Mutations in an antibody Fv directed at an ABM domain-containing protein

The Fv covers a helical surface of an ABM domain-containing protein from Pseudomonadota, where alanines and leucines lie among charged side chains. All structures and binding outcomes described here come from computation rather than measurement.

Target: MIAVLFELEPLPGKADAYFETAAALRPLLDGVDGFLSIERFESLTTPGKYLSLSFWRNEAAVQAWRNLPPHRSAQARGRNDLFRDYRLCVAEVVRDYGLTHRTSAPDDSRETHG

Starting Fv: VH: EVQLVESGGGLVQPGGSLRLSCAASGFDIRYYLIHWVRQAPGKGLEWVGWILSLLGLTDYADSVKGRFTISADTSKNTAYLQMNSLRAEDTAVYYCARISPRSTYWGQGTLVTVSS VL: DIQMTQSPSSLSASVGDRVTITCRASQDVGILLAWYQQKPGKAPKLLIYSADSLESGVPSRFSGSGSGTDFTLTISSLQPEDFATYYCQQLDLLPYTFGQGTKVEIK

Predicted structure:
Amino acid sequence: MIAVLFELEPLPGKADAYFETAAALRPLLDGVDGFLSIERFESLTTPGKYLSLSFWRNEAAVQAWRNLPPHRSAQARGRNDLFRDYRLCVAEVVRDYGLTHRTSAPDDSRETHG
Amino acid sequence: EVQLVESGGGLVQPGGSLRLSCAASGFDIRYYLIHWVRQAPGKGLEWVGWILSLLGLTDYADSVKGRFTISADTSKNTAYLQMNSLRAEDTAVYYCARISPRSTYWGQGTLVTVSS
Amino acid sequence: DIQMTQSPSSLSASVGDRVTITCRASQDVGILLAWYQQKPGKAPKLLIYSADSLESGVPSRFSGSGSGTDFTLTISSLQPEDFATYYCQQLDLLPYTFGQGTKVEIK
């Protein structure tokens, strides 16, 4: 399972443009085989800085989303017009559990994804 | 200052056509969803459709799909609602709006009356 | 589409009354819910965004609460200018659908 961590700082007055673009892309994102979930967070210490956290079955699914033409167009314009700064981190999930859901076998996933 | 101004409303016969305009200022419409929302006399708010010009994406309520088309001219910073095959139930005040989780901007509305 | 159901459809109240309006979403929308006030002949005016955040310039007698599927707008002490129609709107998934409205009338 892959986590994608997209940290972003919109230019002043541009946060809404980012969120509205994300909203319009959501039906396309929901159609990507291997997309699992997405949620967005605002930084407590840096108001106006956001994190987009998404989970994916594998890196191939992430690549399919990255290459989708409307998403590629949105990323290019985001870089040029919407963001003061951003950071993208793609990570392999080692463990995944919560208060009630107790999944704990990350090693088998690494062998299958290679 | 963000502003939206609708125009083009009026009286039209059933089966007729009308084009509404939504002139925006204070922001570039390319990057924002522009919504059309209508309100029939004495009734509630009904979503009609939206456009995101940046990506060429639109969507419509089932009640208007196939009859209404939303477009934009980004050089004029203006969105349009083309209404064809108009029916009496399309009689309403039509608003354009920019709607996001933390802020909204509405135009003043333009009245469309469909009657013979 | 996410269905939004408001209750009640209308109510009668006196100045000074506490008024409560509810809104239910057909699926979990998190906190992505707005409340509007609309007076005749005017565009809707935003009161509450993100379920419980008061819009700038809106009196503190208005408050919102809830998350997920169940939301409430409360007017703690009704004023003469509060007689209007109120709408909820979900902003989780397009299209951003509205509740059917609640008309607050003078008793």

Binder residues are labelled VH or VL and numbered sequentially along each chain; unlabelled residues belong to the target. Initially, CDR-H1 lies against Asp16, Ala17, Glu20 and Asp81. CDR-H2 covers Thr21, Ala24, Leu25, Ser73, Ala74 and Arg77, while CDR-L3 reaches Ala23 and Arg26. Each variant is compared with the parent, the best design up to that point.

Variant 1. VH Leu55 to Asn with VH Arg98 to Pro is predicted to weaken binding greatly. In the parent, the CDR-H2 leucine rests on Leu25, Ser73 and Ala74, and the CDR-H3 arginine grazes Asp16 and Glu20. The variant cannot be placed reliably. Lost hydrophobic contact or a loop distorted by proline could be responsible.

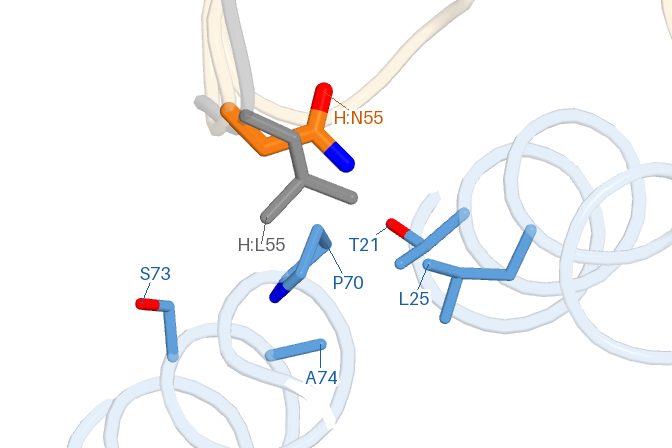
VH Leu55 to Asn, overlaid on the parent's pose near Leu25, Ser73 and Ala74, with the old side chain gray, the new one orange and target residues blue. The close-ups each come from a single predicted structure, whose polar contacts are dashed; some don't hold up in repeat predictions, and the text doesn't count them.

Variant 2. The calculation strongly disfavors VH Leu55 to Asn combined with VH Arg102 to His and VL Tyr96 to Ile. VH Asn55 leaves the leucine's patch and hydrogen-bonds to the Pro70 backbone. VH His102 gains hydrogen bonds to Asp16, while VL Ile96 loses a faint contact with Ala23. The new polar bonds apparently cannot replace the lost packing, although no mutation is tested alone.

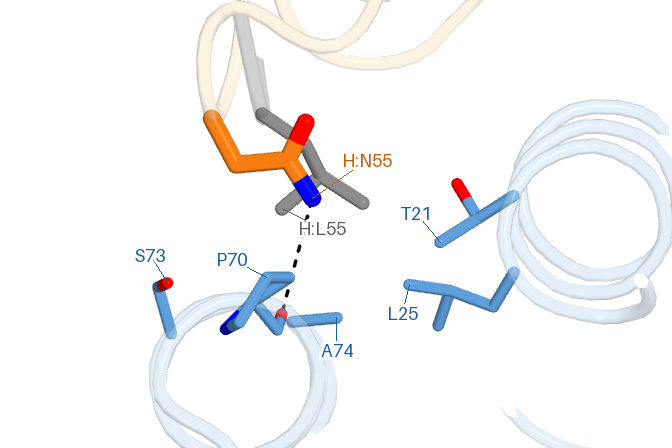
VH Leu55 to Asn, with Leu25, Pro70, Ser73 and Ala74.

Variant 3. VH Leu54 to Phe is predicted to strengthen binding. The leucine at this CDR-H2 position touches only Arg77, whereas the ring also reaches Thr21 and Ala74. A broader nonpolar face probably spans these two helices better. This variant becomes the parent.

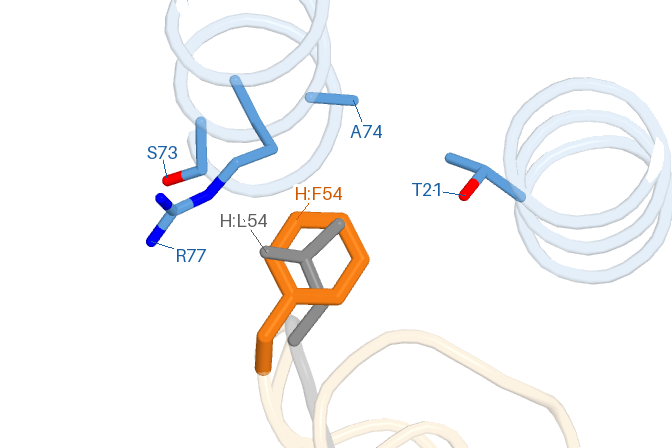
VH Leu54 to Phe, with Thr21, Ala74 and Arg77.

Variant 4. Together, VH Leu33 to Ile and VL Asp92 to Tyr are expected to help. In CDR-H1, the isoleucine retains its backbone hydrogen bond and packing with Glu20 and adds Ala24. In CDR-L3, the tyrosine brushes Arg26, where the aspartate had no lasting contact. VH Ser100 loses its hydrogen bond to Asp16. Extra packing may explain the gain, but either mutation could supply it. Both are carried forward.

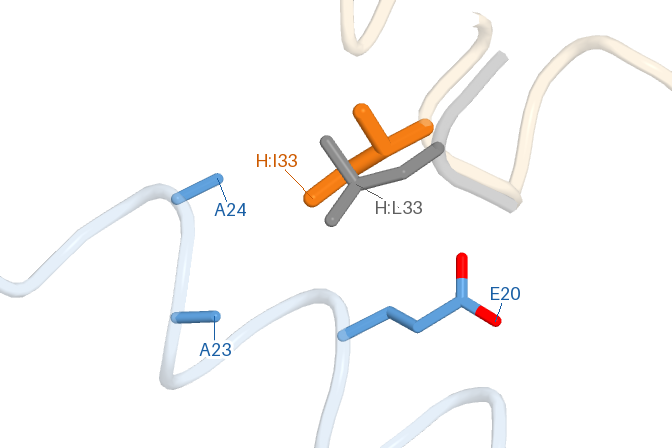
VH Leu33 to Ile, with Glu20, Ala23 and Ala24.

Variant 5. VH Tyr32 to Arg, VH Arg98 to Gly and VL Tyr96 to Arg leave predicted binding about the same. The salt bridge from VH Arg98 to Glu20 disappears, and both new arginines form their own with that glutamate. The tyrosine contacts of VH position 32 with Asp16 and Ala17 are lost. Added charge pairing may merely offset these losses, and the parent stays.

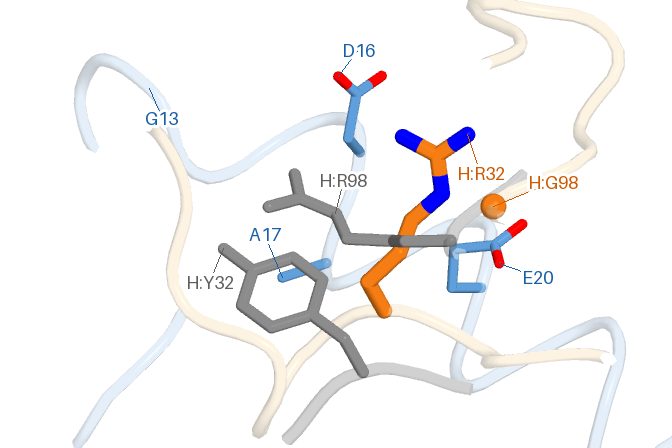
VH Tyr32 to Arg and VH Arg98 to Gly, with Asp16, Ala17 and Glu20.

Variant 6. VH Ile99 to Asp with VL Leu94 to Thr is expected to hurt considerably. The parent's isoleucine lies just within reach of Glu20, and its leucine covers Ala23. No dependable complex emerges for the variant. Aspartate could be repelled by Glu20, and threonine offers the alanine less nonpolar surface.

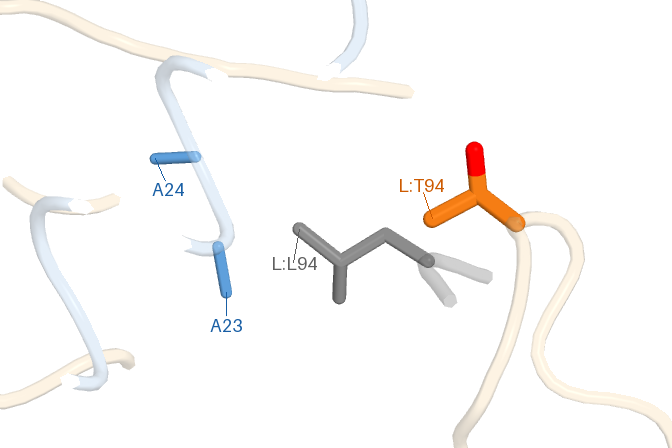
VL Leu94 to Thr, overlaid on the parent's pose beside Ala23 and Ala24.

Variant 7. Changing VH Tyr31 to Val and VH Leu57 to Gly sharply weakens predicted binding. The valine still meets Arg77, but glycine gives up the leucine's contacts with Ala24 and Leu28. VH Ile33 and VH Leu55 also lose packing, and VH Arg30 comes close to the like-charged Arg77. The pattern suggests a wider loosening of the hydrophobic interface.

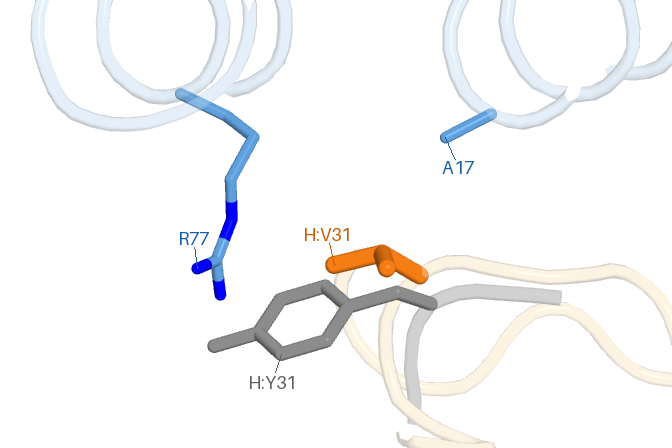
VH Tyr31 to Val, with Ala17 and Arg77.

Variant 8. VH Tyr32 to Asp with VL Tyr92 to Leu is heavily disfavored by the calculation. The parent's VH tyrosine lies across Asp16, Ala17 and Glu20, while the VL tyrosine only skims Arg26. The variant's binding mode is uncertain, but a carboxylate placed between two acidic residues is a plausible liability.

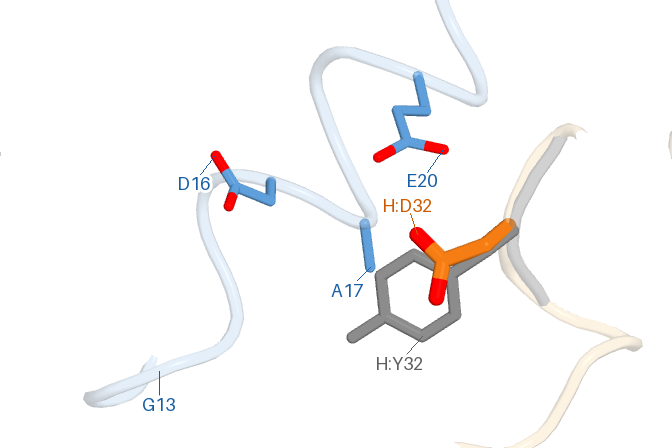
VH Tyr32 to Asp, overlaid on the parent's pose near Asp16, Ala17 and Glu20.

Variant 9. VH Phe54 to Leu, VH Ser100 to Asn and VL Leu91 to Val make little predicted difference. The restored leucine keeps Arg77 but loses Ala74, the asparagine sits more loosely against Glu20, and VL position 91 remains out of contact. VH Tyr31 shifts from Arg77 to Ala17 and Leu82, which may compensate for the missing ring. The parent is retained.

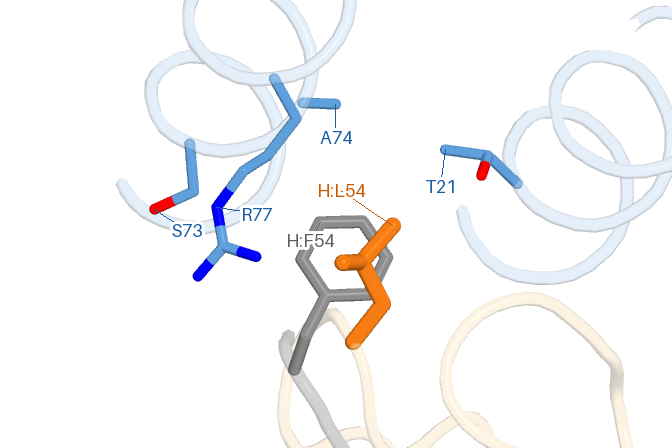
VH Phe54 to Leu, with Thr21, Ala74 and Arg77.

Variant 10. VH Trp50 to Ile is predicted to weaken binding. The tryptophan contacts Ala24, which the smaller isoleucine fails to reach. VH Leu55 also loses Ser73 and Ala74, and VH Leu57 loses Leu28, so the indole may support the rest of CDR-H2. A new salt bridge from VH Arg102 to Glu42 does not make up the deficit.

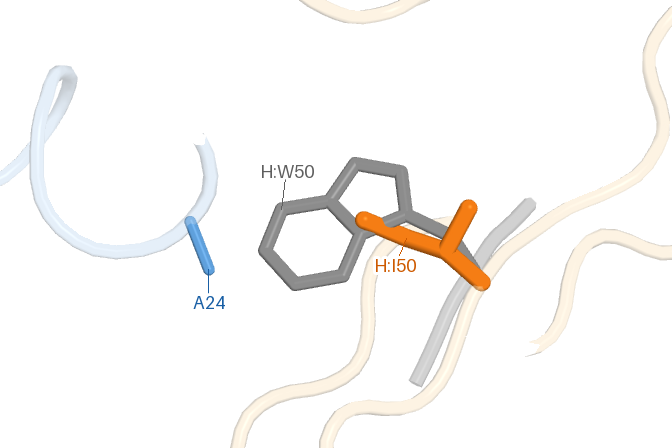
VH Trp50 to Ile, with Ala24.

Variant 11. For VH Tyr31 to Trp, the calculation shows no clear preference. Both rings rest against Arg77, and the larger one finds no additional partner. The parent keeps its tyrosine.

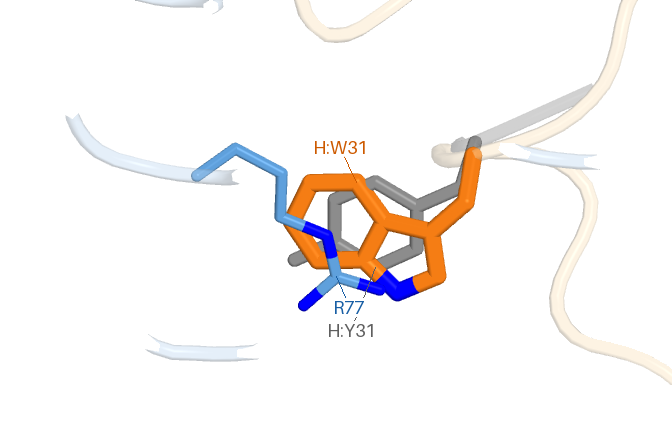
VH Tyr31 to Trp, with Arg77.

Variant 12. A large loss of binding is predicted for VH Trp50 to Ile, VH Phe54 to Tyr and VH Ser100 to Lys. The parent residues contact Ala24, the Ala74 and Arg77 pair, and Glu20, respectively; the variant has no trustworthy placement. Removing the tryptophan is already unfavorable alone, and the added hydroxyl or long lysine may compound the problem.

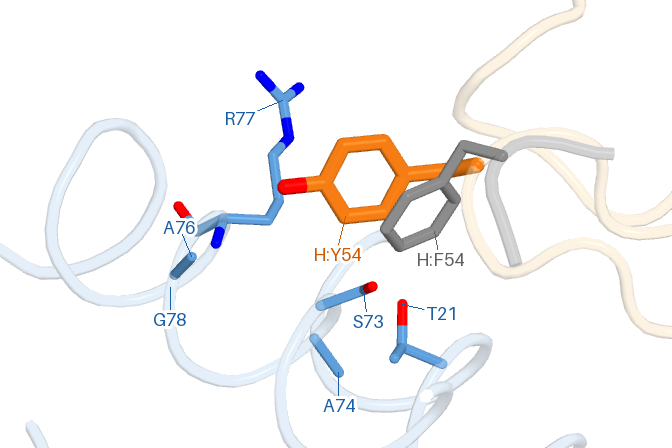
VH Phe54 to Tyr, overlaid on the parent's pose near Thr21, Ala74 and Arg77.

Variant 13. VH Tyr31 to Arg with VH Phe54 to Met is expected to hurt substantially. The arginine forms a salt bridge with Asp81 but also approaches the positive Lys14. Methionine keeps Arg77 and loses Ala74, and the bridge between VH Arg98 and Glu20 breaks. Since those two losses are tolerated in variant 9, repulsion from Lys14 is a possible contributor.

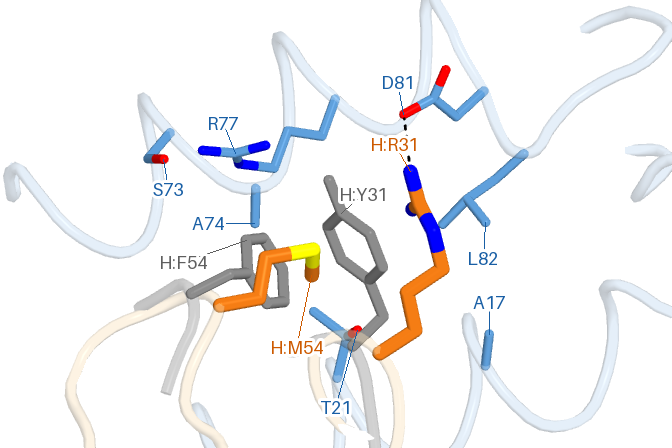
VH Tyr31 to Arg and VH Phe54 to Met, with Ala74, Arg77 and Asp81.

Variant 14. The calculation strongly disfavors VL Leu94 to Tyr with VL Tyr96 to Phe. Both parent residues face Ala23, the leucine closely and the tyrosine marginally. A bulkier ring at VL position 94 might crowd the helix, but the modelled complex is too uncertain for contacts to explain the result.

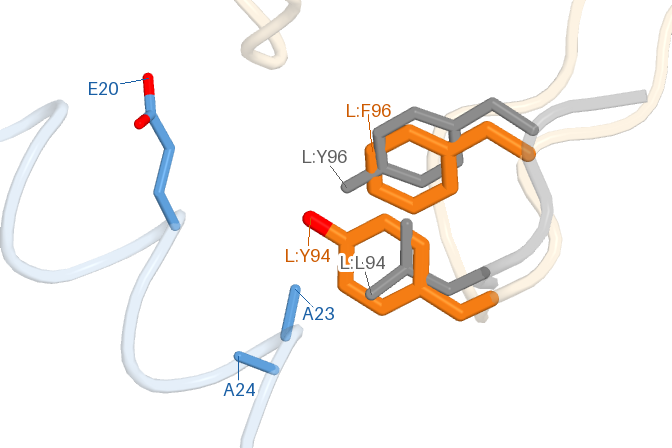
VL Leu94 to Tyr and VL Tyr96 to Phe, with Glu20, Ala23 and Ala24.

Variant 15. VH Leu55 to Ile, VH Ser100 to Asn and VH Thr104 to Ala are favored by the calculation. The isoleucine keeps Leu25 and Ala74 and exchanges Pro70 and Ser73 for Thr21. The asparagine only grazes Glu20, and VH position 104 stays clear of the target. VH Tyr31 moves onto Ala17 and Leu82, and VH Tyr32 gains a hydrogen bond to Asp16, while the VH Arg98 salt bridge is lost. A better hydrophobic fit is plausible, though no single mutation can be credited. All three enter the parent.

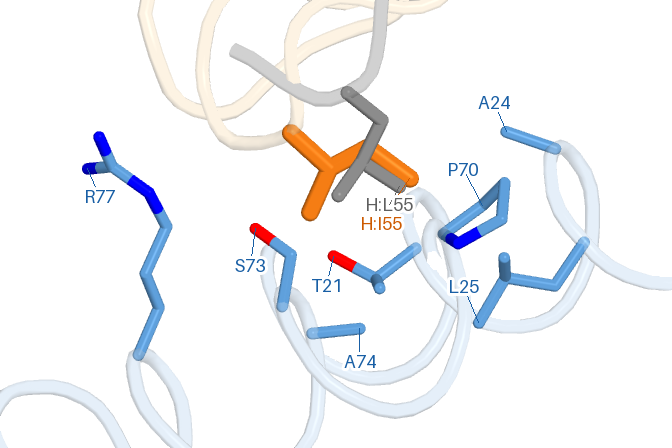
VH Leu55 to Ile, with Thr21, Leu25, Pro70, Ser73 and Ala74.

Variant 16. VH Tyr32 to Gly with VH Ile33 to Phe is predicted to weaken binding markedly. Glycine loses the tyrosine's hydrogen bond and packing with Asp16 and scarcely reaches Glu20. Phenylalanine preserves the isoleucine's contacts and adds Ala23, but VH Leu52 loses Ala24 and VH Ile55 loses Leu25. The missing tyrosine, displacement by the new ring, or both may be the cause.

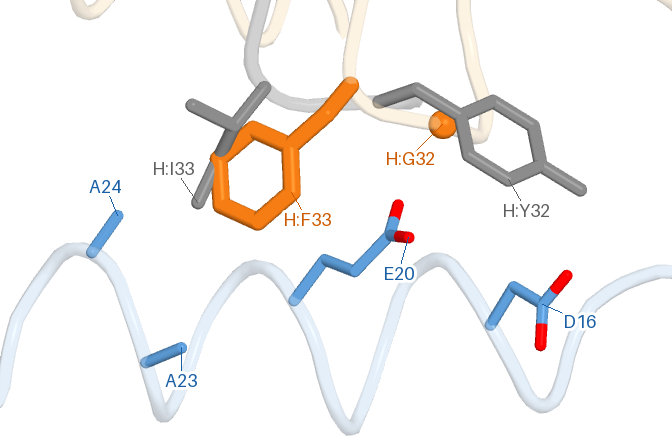
VH Ile33 to Phe and VH Tyr32 to Gly, with Asp16, Glu20, Ala23 and Ala24.

The best design is variant 15, which carries VH Ile33, Phe54, Ile55, Asn100 and Ala104 together with VL Tyr92. Its interface is modelled with confidence, and it is predicted to bind far better than the starting Fv.

Final Fv: VH: EVQLVESGGGLVQPGGSLRLSCAASGFDIRYYIIHWVRQAPGKGLEWVGWILSFIGLTDYADSVKGRFTISADTSKNTAYLQMNSLRAEDTAVYYCARINPRSAYWGQGTLVTVSS VL: DIQMTQSPSSLSASVGDRVTITCRASQDVGILLAWYQQKPGKAPKLLIYSADSLESGVPSRFSGSGSGTDFTLTISSLQPEDFATYYCQQLYLLPYTFGQGTKVEIK

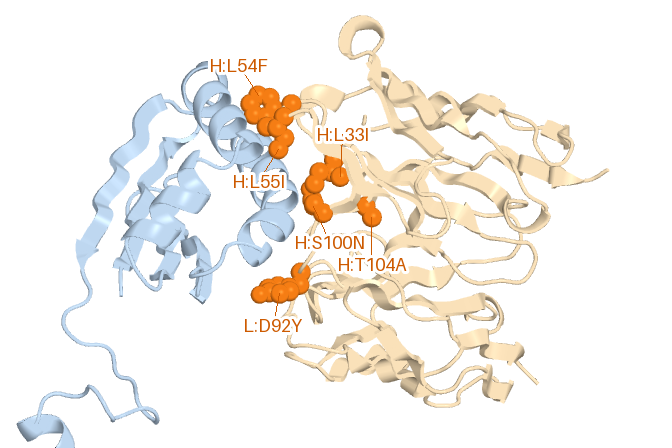
The final complex, with the target pale blue, the binder pale orange and side chains that differ from the start as orange spheres.

On this target, the predictions favor a hydrophobic core over Thr21, Ala24, Leu25 and Ala74. This comes from a large aromatic at VH position 50 and branched aliphatic side chains at VH positions 33, 52, 55 and 57. Phenylalanine is favored at VH position 54, where it finally lies against Arg77, Asp81 and Leu82, although leucine is tolerated in one combination. Around the core, the predictions favor an aromatic at VH position 31, tyrosine at VH position 32 beside Asp16 and Glu20, and a preserved backbone hydrogen bond from VH position 33 to Glu20. Leucines at VL positions 93 and 94 cover Arg26, Pro27 and Ala23.

The calculations argue against shrinking VH Trp50. From combined mutations, they also caution against asparagine at VH position 55, glycine at VH positions 32 or 57, replacement of VL Leu94, acidic residues near Asp16 and Glu20, and positive charge near Lys14. No variant that adds a salt bridge improves on its parent, whereas each predicted gain comes with new nonpolar contact.